User: The target is a TetR-family transcriptional regulator from Anaerostipes, possibly a single domain of it.

Target sequence: MKKREDLRVVKTKANLKRVLKKLLRKKPIRKITVTELAREAVINKGTFYLHYSDIYDLYEEVILEHIEGTLGNLDYYMEFFTNPKMFVKKFLEDFDFGRLEKTFPYLHEDEHKLPLPLIVTNTLSERLMSTGLLEDTMKNKVKLTVAISCITEPFIQMREEADLICEIAGEVISNMF

Starting binder: LVELLASASSSDFWDLQRALYRGMYRRQRGGDDDDDDVNDVVAPFVDAGMTIDDFHSEMLRSNIELLLQLQQQ

In silico complex, binder last:
Amino acid sequence: MKKREDLRVVKTKANLKRVLKKLLRKKPIRKITVTELAREAVINKGTFYLHYSDIYDLYEEVILEHIEGTLGNLDYYMEFFTNPKMFVKKFLEDFDFGRLEKTFPYLHEDEHKLPLPLIVTNTLSERLMSTGLLEDTMKNKVKLTVAISCITEPFIQMREEADLICEIAGEVISNMF
Amino acid sequence: LVELLASASSSDFWDLQRALYRGMYRRQRGGDDDDDDVNDVVAPFVDAGMTIDDFHSEMLRSNIELLLQLQQQ
């Protein structure tokens, strides 16, 4: 929320995220406690609660930051508009569940289930709007959101059909913009 | 839900969606929610027993419906 965070707060949050990522490689979020996290981060539990309500708040931030970082490293956003099929193909190669599962092997055991397709859709749509290639209107934002959903929703359920997803999503995007 | 999305300013569109799914995620696990307005919007869904998957589907439906409304303008 606050625009300008204290450097100490930034360092504390970065440490907590690093330690939580480390623990998430070994076990699912439901098996990680604030007590364990605080011990591994060499802080007291009170310090954790200054920043987060519970372990799942930190977990959400870690997952979101990873997705945002992955999407921020893409360098082919122009192709969304000029060659949508190629955009979808590159996106599905760069962002698949196999790569996410290497970083977070127990992601599927989150009993409360972060809405990953929605998170990815909103993040990617926002980055596409930020290119300046579309007029910044509500209609175009909604169009982007729906168009990107055509990639992310089937990818979750039909990941073995990447070629089909590329063909259909590419055609949908070409006809919408 | 469509009415809420339709009433949002263009600049807030994705921020609103993020706040709503964050609110659902926190409320589903019984956690502390940080904004009373978000809590008020998501509470009926949680009280109705809606899972985050159900909310995800409702958000998708709402975005599609909003697009159809905007296309007819």

Model: All structures and binding effects here are computed estimates, untested by experiment.

User: Can glutamate in place of the binder's Asp15, with valine in place of Leu67, be regarded as beneficial?

Model: No, the pair is predicted to be detrimental. Asp15 sits near the like-charged target Glu126, while glutamate makes no steady contact. Valine keeps leucine's contacts with target Val142, Lys143 and Val146. Neither swap can be blamed individually, and the starting design remains the running best.

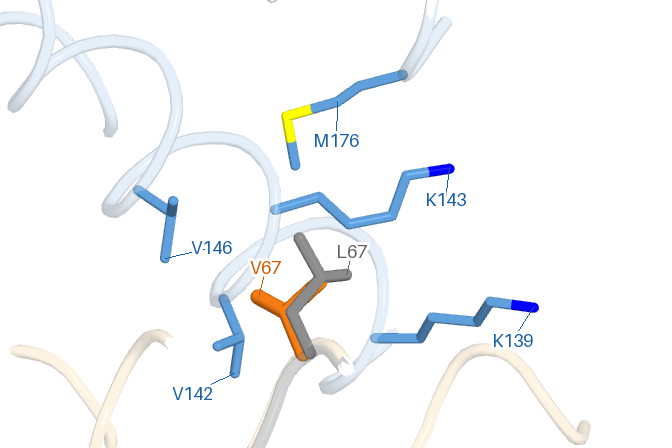
Valine (orange) in place of Leu67 (gray), with target residues in blue, including Val142, Lys143 and Val146. Each close-up shows one of several predicted models, with close polar atoms joined by dashes; some don't hold up in repeat predictions, and the text doesn't count them.

User: Does aspartate in place of Phe13 make a better or a worse binder?

Model: A far worse one, by prediction. The ring rests against target Met138, Lys141 and Val142, and with aspartate no reliable bound arrangement emerges. A small, charged group probably cannot cover this largely greasy patch.

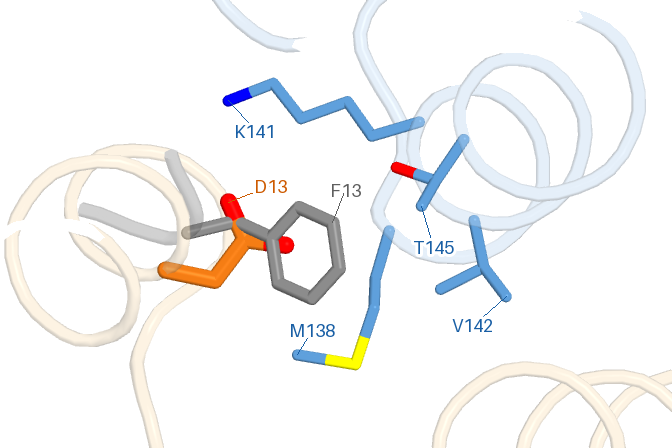
Aspartate in place of Phe13, with target Met138, Lys141 and Val142.

User: Compared with the running best, does arginine in place of Ala8, with serine in place of Leu67, improve binding?

Model: No, predicted binding is on a par. Either residue at loop position 8 only grazes target Met138. Serine largely gives up leucine's packing against target Val142, Lys143 and Val146, so the contacts don't explain the tie. Neither swap is kept.

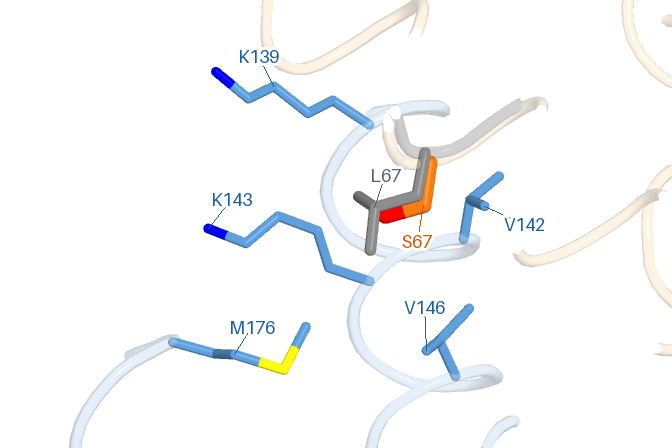
Serine in place of Leu67, with target Val142, Lys143 and Val146.

User: Asparagine in place of Gln17, with isoleucine in place of His56: keep or toss?

Model: Keep; modeled binding improves, making this the running best. Gln17 skims target Leu118 and Asn122, and asparagine skims only the latter. Isoleucine, in the binder's fourth helix, retains histidine's packing against target Pro117 and Leu118 and trades a hydrogen bond to Glu153 for packing. Binder Phe55 also gains contact with Leu118. A more hydrophobic surface may suit this spot, but this round cannot separate the swaps.

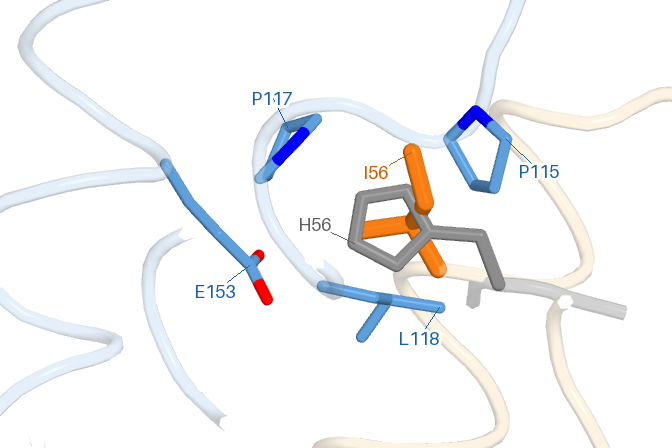
Isoleucine in place of His56, with target Pro117, Leu118 and Glu153.

User: I'm tempted to drop leucine in place of Phe13. Would I miss a better binder?

Model: No, drop it; predicted binding declines sharply. The ring's contacts with target Met138, Lys141 and Val142 give way to an uncertain placement of the binder. Since leucine fares poorly like aspartate, hydrophobicity alone seems insufficient, and the ring's size or flat shape probably matters.

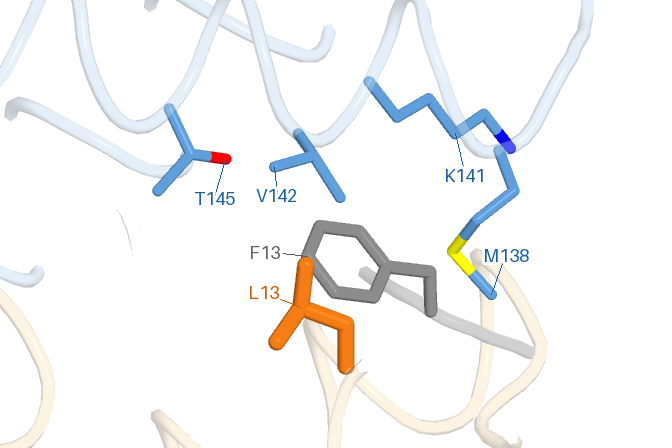
Leucine in place of Phe13, with target Met138, Lys141 and Val142.

User: Is phenylalanine in place of Tyr25 beneficial for engaging the target?

Model: No, it is predicted to be inconsequential. Both rings lie against target Glu60, His112, Lys113 and Leu114, with phenylalanine exchanging contact with Pro115 for Tyr56. The hydroxyl appears dispensable, though tyrosine stays.

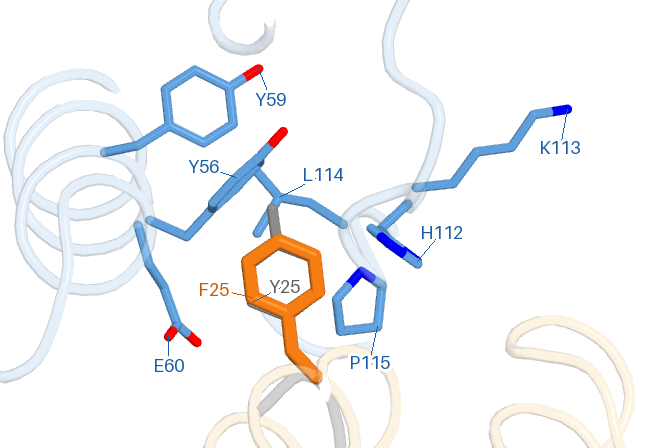
Phenylalanine in place of Tyr25, with target Tyr56, Glu60 and His112 through Pro115.

User: Would threonine in place of Leu67 turn this into a better or a worse binder?

Model: A much worse binder, in the model. Leucine nestles against target Val142 and Lys143, which threonine scarcely reaches. Binder Leu60 and Gln71 also lose their packing against target Glu153 and Lys139, respectively. That wider loosening may matter, since the earlier serine variant loses local packing without a penalty, albeit alongside another swap.

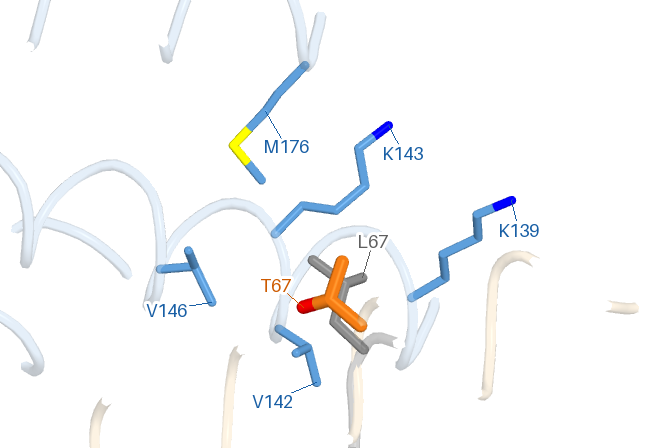
Threonine in place of Leu67, with target Lys139, Val142, Lys143 and Val146.

User: Against the running best, does the version with arginine in place of Tyr21 bind better?

Model: No, computed binding is about level, so tyrosine stays. Arginine preserves the contacts with target Pro115, Leu118 and Ile119 but loses Asn122. Its long aliphatic stem plausibly stands in for the ring on this hydrophobic patch.

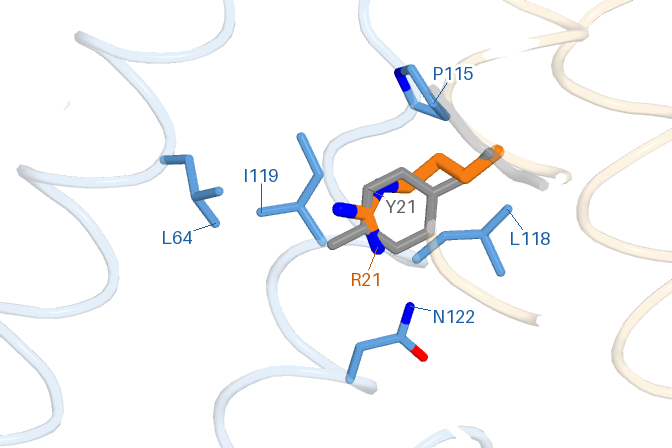
Arginine in place of Tyr21, with target Pro115, Leu118, Ile119 and Asn122.

User: Asparagine in place of Arg29: keep or toss, binding-wise?

Model: Either; predicted binding is essentially unaffected, and arginine remains. Asparagine forfeits salt bridges to target Asp54 and Asp57, still lies against Tyr56 and His112, and adds a hydrogen bond to His112. The bridges may contribute little, or the new bond and added contacts from binder Trp14 may compensate.

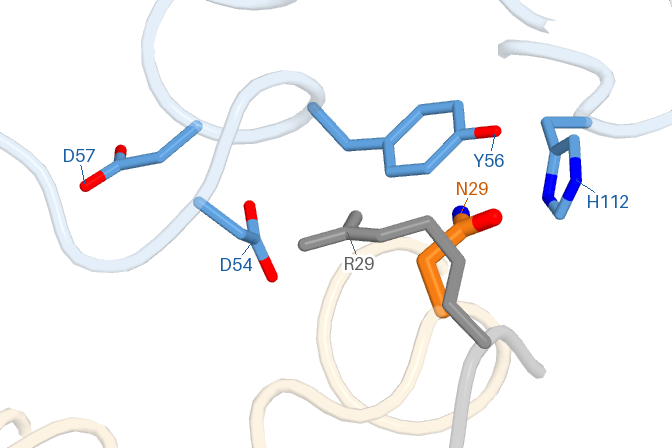
Asparagine in place of Arg29, with target Asp54, Tyr56, Asp57 and His112.

User: If I skip methionine in place of Ile64, with phenylalanine in place of Leu70, am I missing a better binder?

Model: No, the pair is expected to bind about the same and is left out. Methionine meets target Val146 as isoleucine does. Phenylalanine keeps leucine's contacts with target Met138 and Lys139 but loses Val142, so the added bulk reaches nothing new.

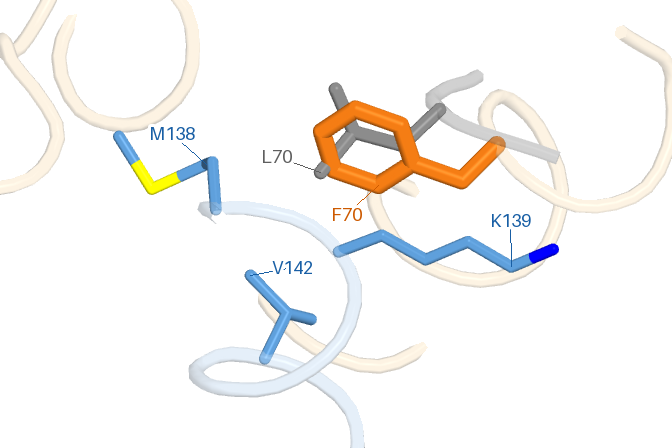
Phenylalanine in place of Leu70, with target Met138, Lys139 and Val142.

User: Can phenylalanine in place of Leu66 be considered beneficial?

Model: No, it makes little predicted difference. Leucine leans on target Val142, and the ring reaches Met138 as well. That extra contact apparently adds little, so leucine stays.

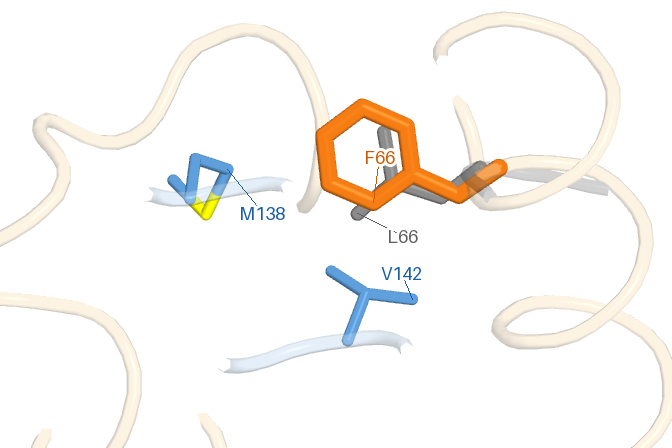
Phenylalanine in place of Leu66, with target Met138 and Val142.

User: Does phenylalanine in place of Trp14 give a better or a worse binder?

Model: A better one, by prediction, and it becomes the running best. Phenylalanine preserves the backbone-mediated hydrogen bond with target Asn122 and the packing against Ser125, Glu126 and Lys141, while now also pressing against Asn122 and Met129. Binder Asn17 gains a hydrogen bond to Asn122 too. The smaller ring may settle more snugly against this target helix.

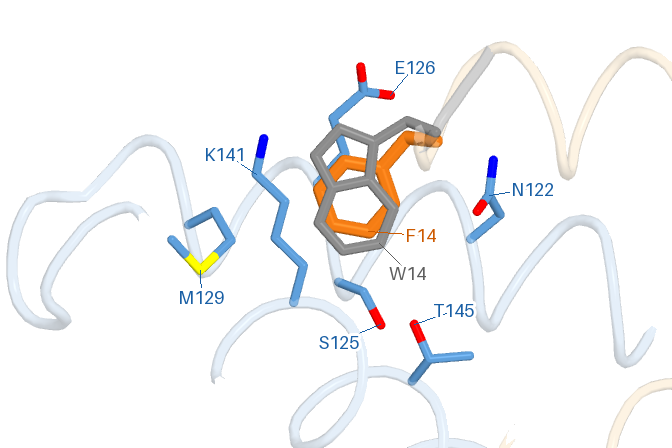
Phenylalanine in place of Trp14, with target Asn122, Ser125, Glu126, Met129 and Lys141.

User: Is binding improved over the running best with leucine in place of Gly31?

Model: Yes, modeled binding improves, and the swap is carried forward. This loop glycine has no steady target contact, and leucine merely brushes target Ser53 and Asp54, while binder Asn17 loses its new hydrogen bond. The contacts don't explain the gain; a less flexible loop is one possibility.

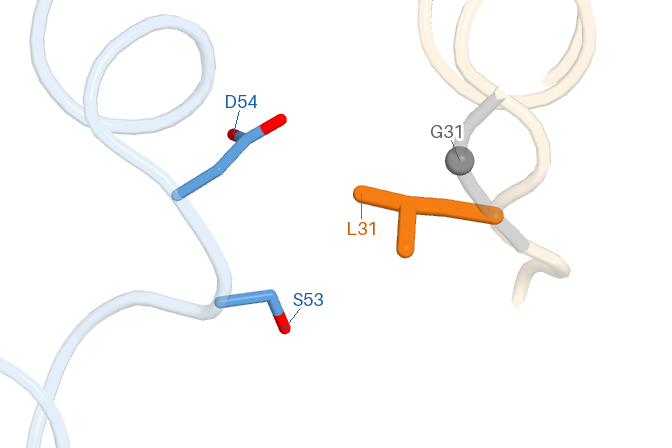
Leucine in place of Gly31, with target Ser53 and Asp54.

User: Arginine in place of Leu67: keep or toss?

Model: Toss; predicted binding worsens greatly. Leucine sits against target Val142 and Lys143, whereas the arginine variant has no dependable bound structure. A long, positive side chain may be crowded here or repelled by Lys143, though that would not explain threonine's result.

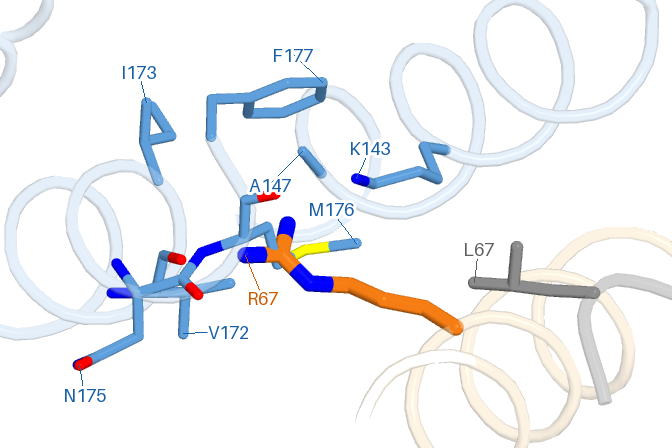
Arginine in place of Leu67, overlaid on the earlier design's pose, with target residues including Lys143, Ala147 and Met176.

User: I'm tempted to leave out histidine in place of Ile56. Would that cost me a better binder?

Model: No, leave it out; predicted binding declines. Histidine retains isoleucine's contacts with target Pro117, Leu118 and Glu153, adds Thr152 and restores the hydrogen bond to Glu153, yet fares worse. With Asn17 still present, this reversal isolates isoleucine's advantage, probably a better nonpolar fit against Pro117 and Leu118.

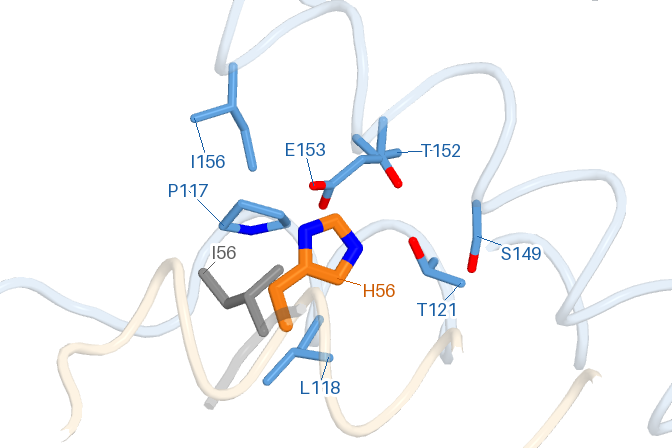
Histidine in place of Ile56, with target Pro117, Leu118, Thr152 and Glu153.

User: Which design is best overall, and what does this target want?

Model: The best carries Phe14, Asn17, Leu31 and Ile56, and is predicted to bind far better than the start, with a confidently modeled interface.

Final binder: LVELLASASSSDFFDLNRALYRGMYRRQRGLDDDDDDVNDVVAPFVDAGMTIDDFISEMLRSNIELLLQLQQQ

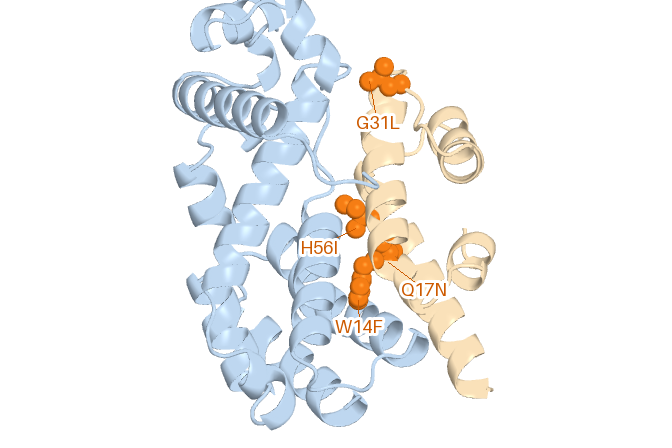
The final complex, with the target pale blue, the binder pale orange and the changed side chains as orange spheres.

The predictions favor mostly hydrophobic packing from the binder's second and fourth helices. In the second, they favor Phe13 against target Met138, Lys141 and Val142, and phenylalanine over tryptophan at 14. Position 21 accepts tyrosine or arginine, 25 tyrosine or phenylalanine, and 29 can do without its salt bridges. In the fourth, they favor isoleucine at 56 against target Pro117 and Leu118, with Leu67 a safe choice beside Val142 and Lys143. Positions 64, 66 and 70 tolerate the other hydrophobic residues tried. Leucine is favored at loop position 31 for unclear reasons, and Asn17's own contribution is unresolved.

The predictions argue against aspartate or leucine at 13, histidine at 56, and threonine or arginine at 67, and against assuming that an extra contact or hydrogen bond makes a better binder.